# Changing a nanobody against a bacterial DUF924 domain-containing protein

Target sequence: MCRANEILDFWFASRDEPDYGKPRKVWFAKEPEFDEEIRRRFLRDYEKAAAGNLDEWKESPDTCLALILLLDQFPRNIFREDPQAFATDWEALSTAHQAIAQGFDRQLLNVQRWFVYLPFVHSENIEHQRQAVKLFQKLSGDRDSASAIENAIRHRSVIERFGRFPHRNSILGRPSNPEEKEFLKQPGARF

Starting nanobody (the binder), numbered sequentially along the chain: QVQLQESGGGLVQAGGSLRLSCVASGRLRHNYVMVWFRQAPGKERKFVAAIVGIQNYVAESVKGRFTISRDNAKNTVHLQMNSLKPEDTAVYYCHSGMWDHAQIYWGKGTQVTVSS

Folding the sequences together gives this model.
């Protein structure tokens, strides 16, 4: 519990801070100092999560959210431009699926729900993409979630078109086809 | 149902070598990630090595001694373990996920015992 609370306070701010429950700028920026703090403080926790040593965290909303962050979000901050950023996506998705099946997402703040649903957005499977859009659309009454809903829809359209995320091709050593190469020239083609 | 099956474990003297294999039954689309973990008695599972895309990653404790490789035609990942030490004694598990649904798979493990 102590480690999970430390992760949540770091990512979402503590409840006595002014941006608690609000979108945070650090989530949308590539700031090396923020990434390094994640690595320094939480790399050990990520390693435990990736090895399946934190399965008891799946039993409550807060610990399950922290586990999803360790498996989905933190690797993207720690391992930028590295295939390891995606190495635990399947584990994150399974954990998110279990959280939703237990109703845990409905017990969380709206911005916290984004990170429960993001593992579906990060999947190259079209059915997961369709699920992601449905999940994010449940937040349509929250003004702060409008851009997150649009982001989920945009990810789905890329998978509908290509069956995969073209911006990952160079990271993963996958040759891009001509249509993907043309797509990658467009502004915003990279997520 | 997808199953992961490890093989190649056994008893070996210190300084020796073993080659572990992990065969996936069923389909793992693109096969981005295959991971080896190990668990010594009374200890937590620990990361050993992974293939992620075309990049290999090994734990610092086995760097220079263990090599991970993939045979996509046979849907198999290998862990070549050289210069084995008694502290490498553990059950070795392979780990991956299925693309078709959000499920995580662990093999049943293969025992490696390194005698001094």
């Amino acid at each position: 519990m102590c480690r999970a609370n430390e992760i949540l306070d770091f990512w979402f701010a503590s409840r006595d801070e002014p941006d608690y429950g609000k979108p945070r700028k650090v989530w949308f920026a590539k700031e090396p100092e923020f990434d390094e703090e994640i690595r320094r403080r939480f790399l050990r926790d990520y390693e435990k999560a990736a090895a399946g040593n934190l399965d008891e965290w799946k039993e409550s909303p807060d610990t399950c959210l922290a586990l999803i962050l360790l498996l989905d979000q933190f690797p993207r901050n720690i391992f930028r431009e590295d295939p390891q950023a995606f190495a635990t996506d399947w584990e994150a998705l399974s954990t998110a699926h279990q959280a939703i099946a237990q109703g845990f997402d409905r017990q969380l703040l709206n911005v916290q729900r984004w990170f429960v649903y993001l593992p579906f957005v990060h999947s190259e499977n079209i059915e997961h993409q369709r699920q992601a859009v449905k999940l994010f659309q449940k937040l349509s009454g929250d003004r702060d979630s409008a851009s997150a809903i649009e982001n989920a829809i945009r990810h789905r359209s890329v998978i509908e078109r290509f069956g995969r995320f073209p911006h990952r091709n160079s990271i993963l050593g996958r040759p891009s086809n001509p249509e993907e190469k043309e797509f990658l020239k467009q502004p915003g083609a990279r997520f | 149902q997808v199953q992961l099956q490890e093989s190649g474990g056994g008893l070996v003297q210190a300084g020796g070598s073993l080659r572990l294999s992990c065969v996936a039954s069923g389909r793992l689309r693109h096969n981005y990630v295959m991971v080896w973990f190990r668990q010594a008695p009374g200890k937590e599972r620990k990361f050993v090595a992974a293939i992620v895309g075309i990049q290999n990653y090994v734990a610092e404790s086995v760097k220079g001694r263990f090599t991970i490789s993939r045979d996509n035609a046979k849907n198999t990942v290998h862990l070549q373990m050289n210069s084995l030490k008694p502290e490498d004694t553990a059950v070795y598990y392979c780990h991956s996920g299925m693309w078709d649904h959000a499920q995580i798979y662990w093999g049943k493990g293969t025992q490696v015992t390194v005698s001094s």

All structures and outcomes here are computed predictions, untested by experiment.

## Mutant 1: Q55->A and G97->R

The binder's Q55, in CDR2, rests against the target's P83, and G97, in CDR3, grazes the target's W90. Carrying Q55->A and G97->R, the binder forms a predicted interaction weaker than that of the running best, the starting design. The mutant has no reliable placement on the target. Alanine may give up the proline contact, or arginine may crowd W90.

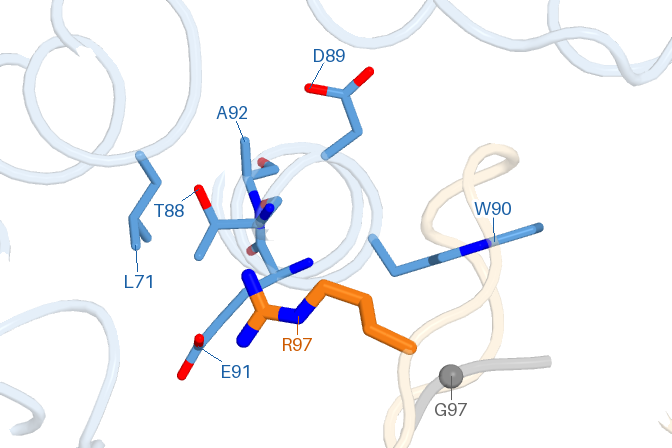
G97->R overlaid on the earlier pose near target W90 and E91, with the old side chain gray, the new one orange and target residues blue. Here and below, any dashes link polar atoms that lie close in one sampled model; the text counts only contacts that most of the models share.

## Mutant 2: Y32->F, V33->Y and G53->L

In CDR1, Y32 leans on the target's L172 and V33 on its A87, while G53 in CDR2 just brushes L172. Bottom line on these changes: poorer predicted binding. The pose is uncertain. Added bulk at 33 and 53 may not fit, though the lost hydroxyl at 32 could also matter.

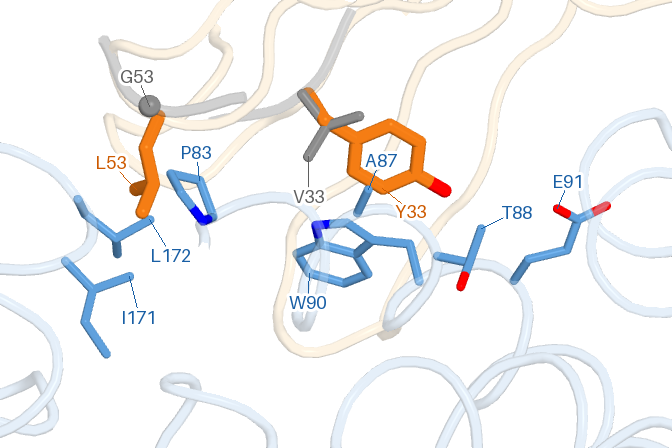
V33->Y and G53->L overlaid on the earlier pose, with target A87, W90 and L172.

## Mutant 3: W99->Y

The binder's W99, in CDR3, lies against the target's W90. The W99->Y variant is predicted to bind more strongly and becomes the running best. Y99 keeps the same partner, so the contacts alone do not explain the gain. A smaller aromatic ring may settle more easily beside the target's tryptophan.

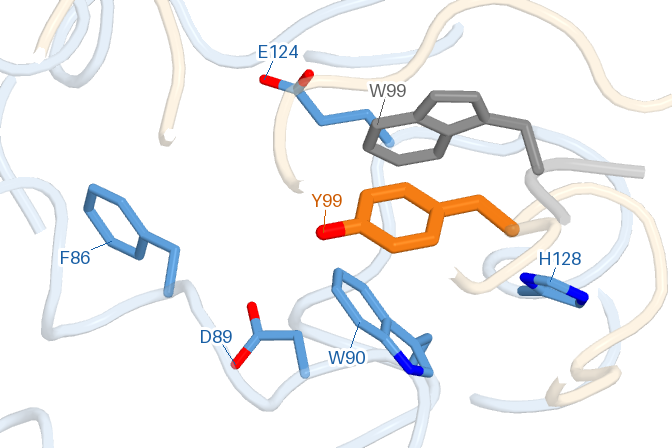
W99->Y with target F86, W90 and H128.

## Mutant 4: V33->G, S96->N and Y99->F

V33 touches the target's A87 and Y99 its W90, while S96 in CDR3 has no lasting partner on the target. When these three changes are examined, predicted binding is greatly diminished. No dependable pose emerges. Glycine strips away the side chain that met A87 and phenylalanine lacks tyrosine's hydroxyl, but neither effect can be separated from that of N96.

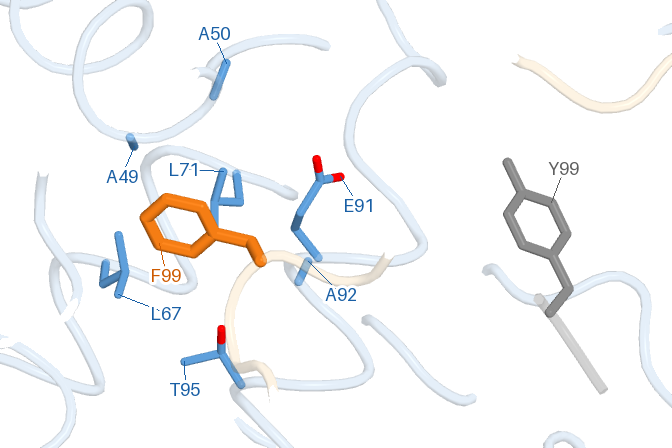
Y99->F overlaid on the earlier pose, with target A50, E91 and T95.

## Mutant 5: V52->Y, A102->L and I104->T

V52 in CDR2 covers the target's P83 and A87. In CDR3, A102 meets the target's H97, and I104 lies along its E91 and S94. With these changes, the modelled interaction is far weaker than that of the running best. The binder's position is unresolved. Tyrosine may be too large at 52, or threonine too short and polar at 104; the leucine cannot be judged in this company.

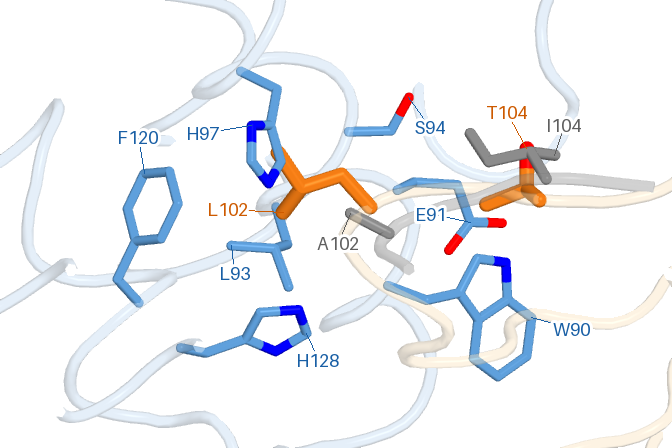
A102->L and I104->T overlaid on the earlier pose, with target E91, S94 and H97.

## Mutant 6: G97->I

The binder's G97 makes only glancing contact with the target's W90. Bottom line on G97->I: much poorer predicted binding. This change alone leaves the pose in doubt. There may be little room for a side chain here, or CDR3 may need a backbone shape that glycine adopts easily. Either would also fit mutant 1.

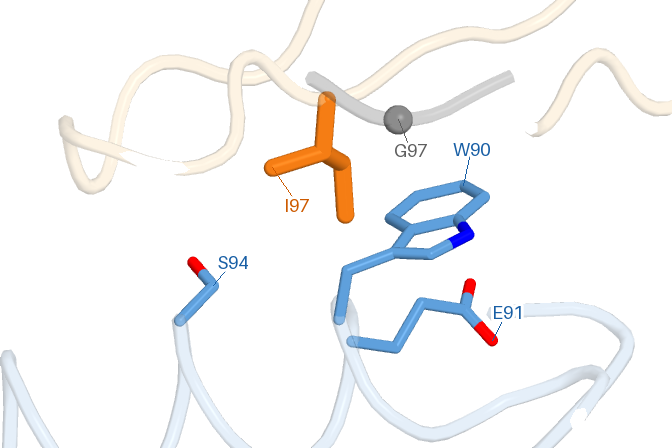
G97->I with target W90, E91 and S94.

## Mutant 7: I104->Y

The binder's I104 sits against E91 and S94 on a target helix. The I104->Y variant is expected to bind much less strongly. It finds no convincing pose. A compact, branched hydrocarbon probably fits this stretch of helix in a way that a long, flat ring cannot.

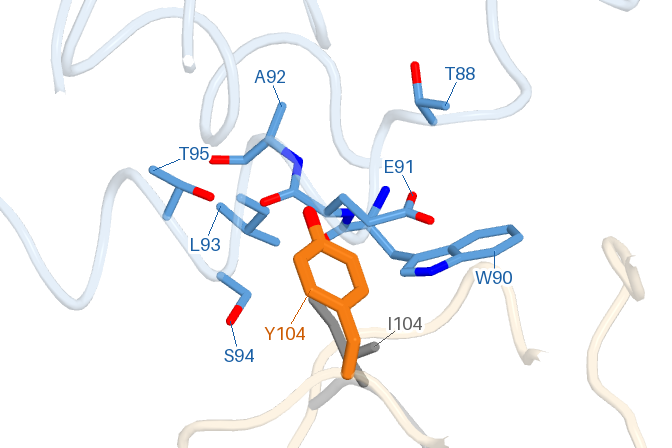
I104->Y overlaid on the earlier pose, with target W90, E91 and S94.

## Mutant 8: Y32->K

The ring of the binder's Y32 rests on the target's L172. Modelled binding is sharply diminished by Y32->K. The complex cannot be placed with confidence. A flexible, charged lysine is probably a poor substitute for a broad ring next to leucine, and the tyrosine may also help shape CDR1.

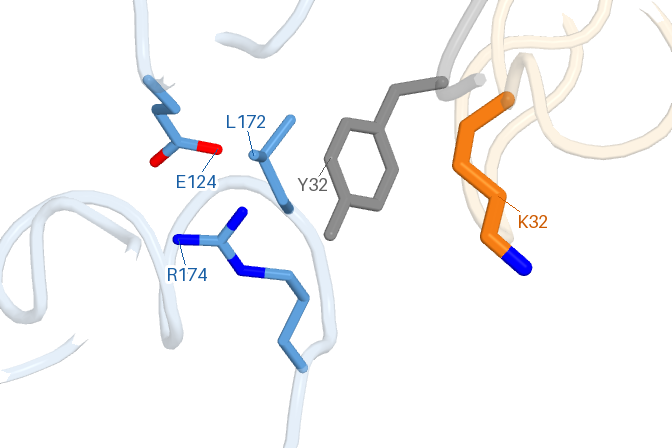
Y32->K overlaid on the earlier pose, with target E124, L172 and R174.

## Mutant 9: Y32->D, V33->S and G97->M

These binder positions meet the target's L172, A87 and, faintly, W90, respectively. Carrying all three changes, the binder forms a predicted interaction far weaker than that of the running best. There is no trustworthy pose. Small polar groups now replace residues that touched nonpolar surface, and 97 gains a side chain; any of these could be responsible.

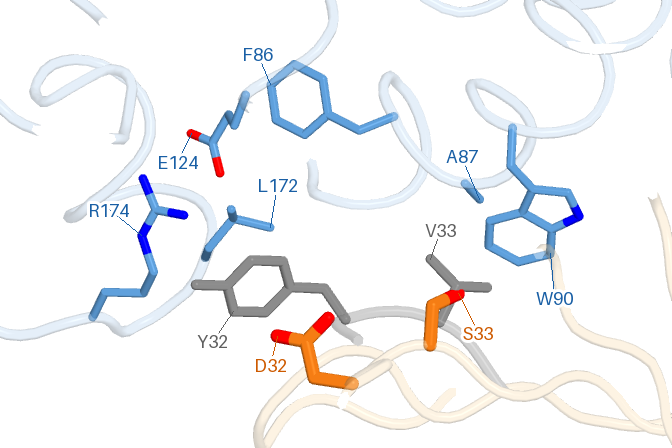
Y32->D and V33->S overlaid on the earlier pose, with target A87, W90 and L172.

## Mutant 10: V52->I and A102->L

V52 contacts the target's P83 and A87, and A102 contacts its H97. Bottom line on this pair: greatly improved predicted binding, and a new running best that also retains Y99.

I52 keeps valine's partners and adds the target's Q84. L102 spreads across the target's L93, H97 and H128, and its backbone hydrogen-bonds to S94. Both longer hydrocarbons probably fill space that was left open, though their shares of the gain are unknown. It comes despite the binder's K46 moving near the target's like-charged R44. Since mutant 5 also carried L102, its loss more likely arose from Y52 or T104.

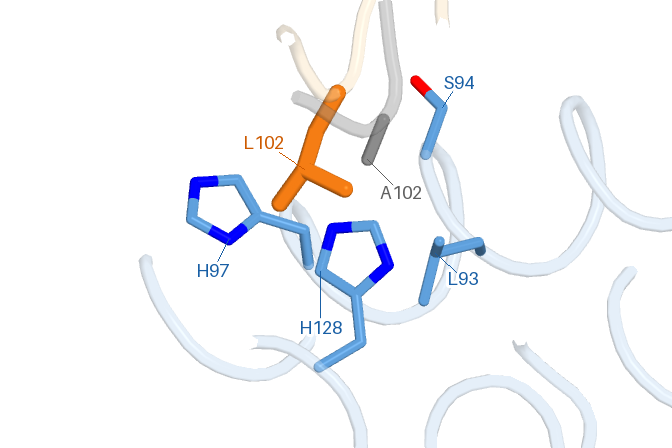
A102->L with target L93, S94, H97 and H128.

## Mutant 11: Y32->D, V33->I and Y99->M

In the running best, Y32 touches the target's F86 and L172, V33 its A87, and Y99 its W90. This variant is predicted to bind far less strongly.

D32 has no stable target contact, and I33 meets W90 instead of A87. M99 touches the target's W90 and L93 and makes a backbone hydrogen bond to H128, while the binder's K46 is no longer close to the target's R44. These apparent benefits may not repay the loss of the rings at 32 and 99.

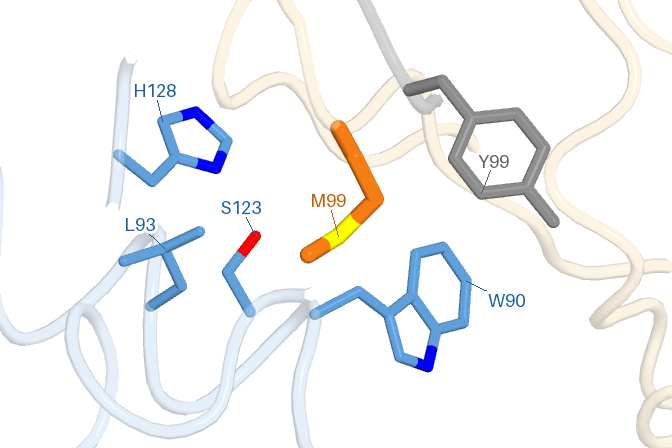
Y99->M with target W90, L93 and H128.

## Mutant 12: I52->F, L102->F and I104->T

I52 covers the target's P83, Q84 and A87. L102 nestles among its L93, H97 and H128 with a backbone bond to S94, and I104 meets E91 and S94. Together these changes greatly diminish computed binding.

The binder shifts on the target. F52 moves to the target's F86 and L172, T104 moves to W90, and F102 keeps leucine's contacts while adding F120. The binder's Q55 and H95 pick up L172 and W90, respectively, but Y32 leaves L172, E44 leaves the target's N53, and K46 parts from R44. As in mutant 5, a ring at 52 or threonine at 104 may spoil the fit.

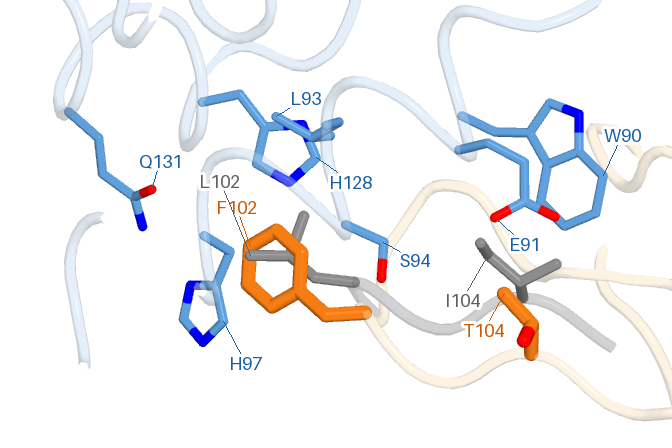
L102->F and I104->T with target W90, S94, H97 and H128.

## Mutant 13: Y57->T and L102->K

Y57, in CDR2, hydrogen-bonds to the target's D82 and lies against Q84. L102 occupies the patch formed by the target's L93, H97 and H128. With Y57->T and L102->K, the predicted interaction is much weaker than that of the running best.

T57 loses steady contact, probably because it is too short to reach. K102 retains only H97, and the backbone bond to S94 disappears, suggesting that a charged chain suits this patch poorly.

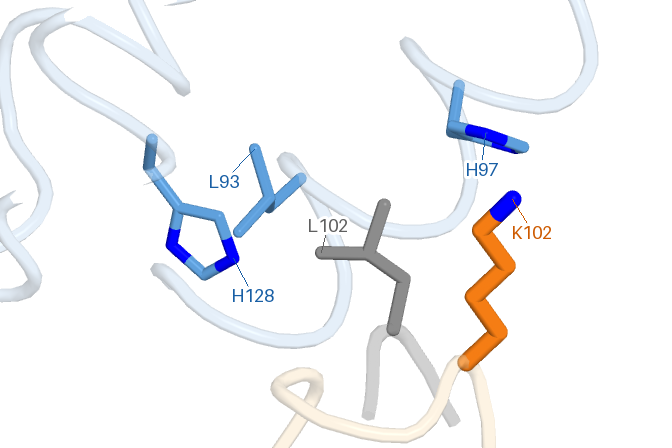
L102->K with target L93, H97 and H128.

## Mutant 14: G53->R

The binder's G53 only skims the target's L172. Bottom line on G53->R: far poorer predicted binding.

R53 presses on L172 and hydrogen-bonds to the target backbone at L172 and G173. The binder's H95 gains contact with W90, while I54 loses G173. The new bonds do not explain the outcome. Replacing glycine may strain CDR2, which would also fit the leucine in mutant 2.

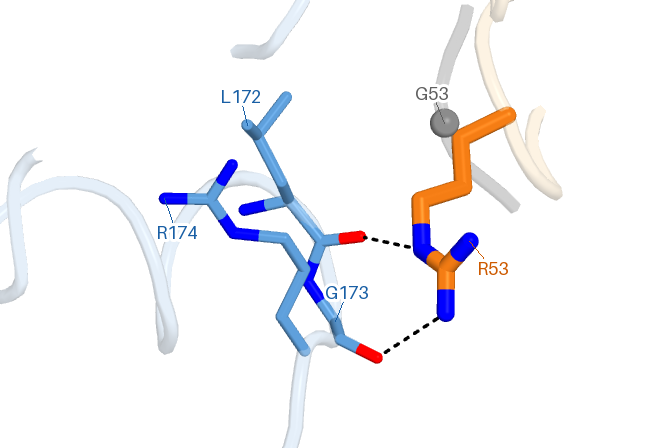
G53->R with target L172, G173 and R174.

## Mutant 15: N31->T and G97->M

N31, in CDR1, has no consistent contact with the target, and G97 sits at the edge of the target's W90. The variant is expected to bind much less strongly. Its pose is unreliable. Methionine is the likelier cause, given the result with isoleucine alone at 97, but T31 is not tested separately.

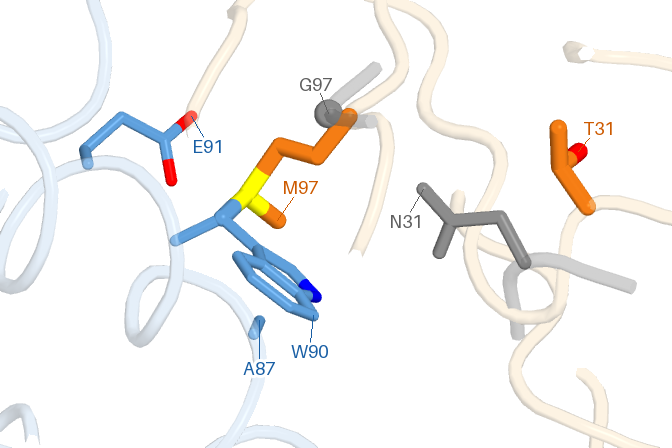
G97->M and N31->T with target A87, W90 and E91.

## Mutant 16: I54->G, Q55->Y and H101->D

In CDR2, I54 touches the target's G173 and Q55 its P83, while H101 in CDR3 has no regular target partner. Predicted binding is enhanced by these changes, and all three pass into the running best.

G54 forms a backbone-to-backbone hydrogen bond with the target's L172, and Y55 spans P83 and L172. Glycine may let the loop approach more closely while the ring bridges the nonpolar side chains. D101 still has no steady contact, and no change can be credited alone.

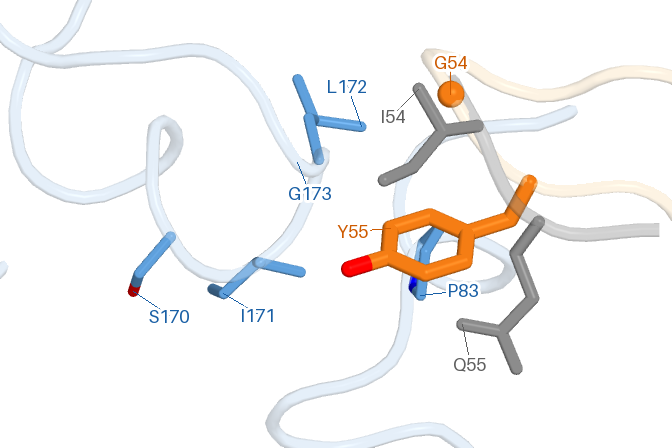
Q55->Y and I54->G with target P83, L172 and G173.

## The resulting design

The best design overall is mutant 16, carrying V52->I, I54->G, Q55->Y, W99->Y, H101->D and A102->L. Its interface is modelled with confidence, and its predicted binding is far stronger than the starting design's.

Final sequence: QVQLQESGGGLVQAGGSLRLSCVASGRLRHNYVMVWFRQAPGKERKFVAAIIGGYNYVAESVKGRFTISRDNAKNTVHLQMNSLKPEDTAVYYCHSGMYDDLQIYWGKGTQVTVSS

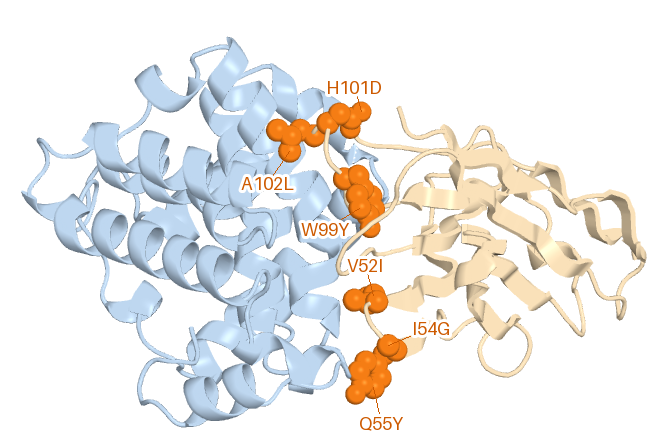
The whole final complex, with the target pale blue, the binder pale orange and the side chains that differ from the start as orange spheres.

## What this target wants from a binder

In CDR3, the predictions favor tyrosine at 99 against the target's W90, leucine at 102 among its L93, H97 and H128, and isoleucine at 104 along W90, E91 and S94. The binder's H95 adds a hydrogen bond to E91.

In CDR2, they favor isoleucine at 52 over the target's P83, Q84 and A87, glycine at 54 beside L172, tyrosine at 55 across P83 and L172, and tyrosine at 57 reaching D82. Much of this support comes from changes made in groups. In CDR1, V33 covers the target's A87. The framework residues F37, E44, R45 and W106, never varied, hold the target's A50, A51 and N53, with R45 supplying hydrogen bonds.

The predictions argue against side chains at the binder's glycines 53 and 97, rings at 52 or 104, threonine at 104, and charge at 32 or 102. Y32 is not among the final contacts, yet every mutant replacing it fares worse. Overall, they favor modest nonpolar growth where there is room, and extra contacts are no guarantee of a gain when they come with a shifted pose or a lost glycine.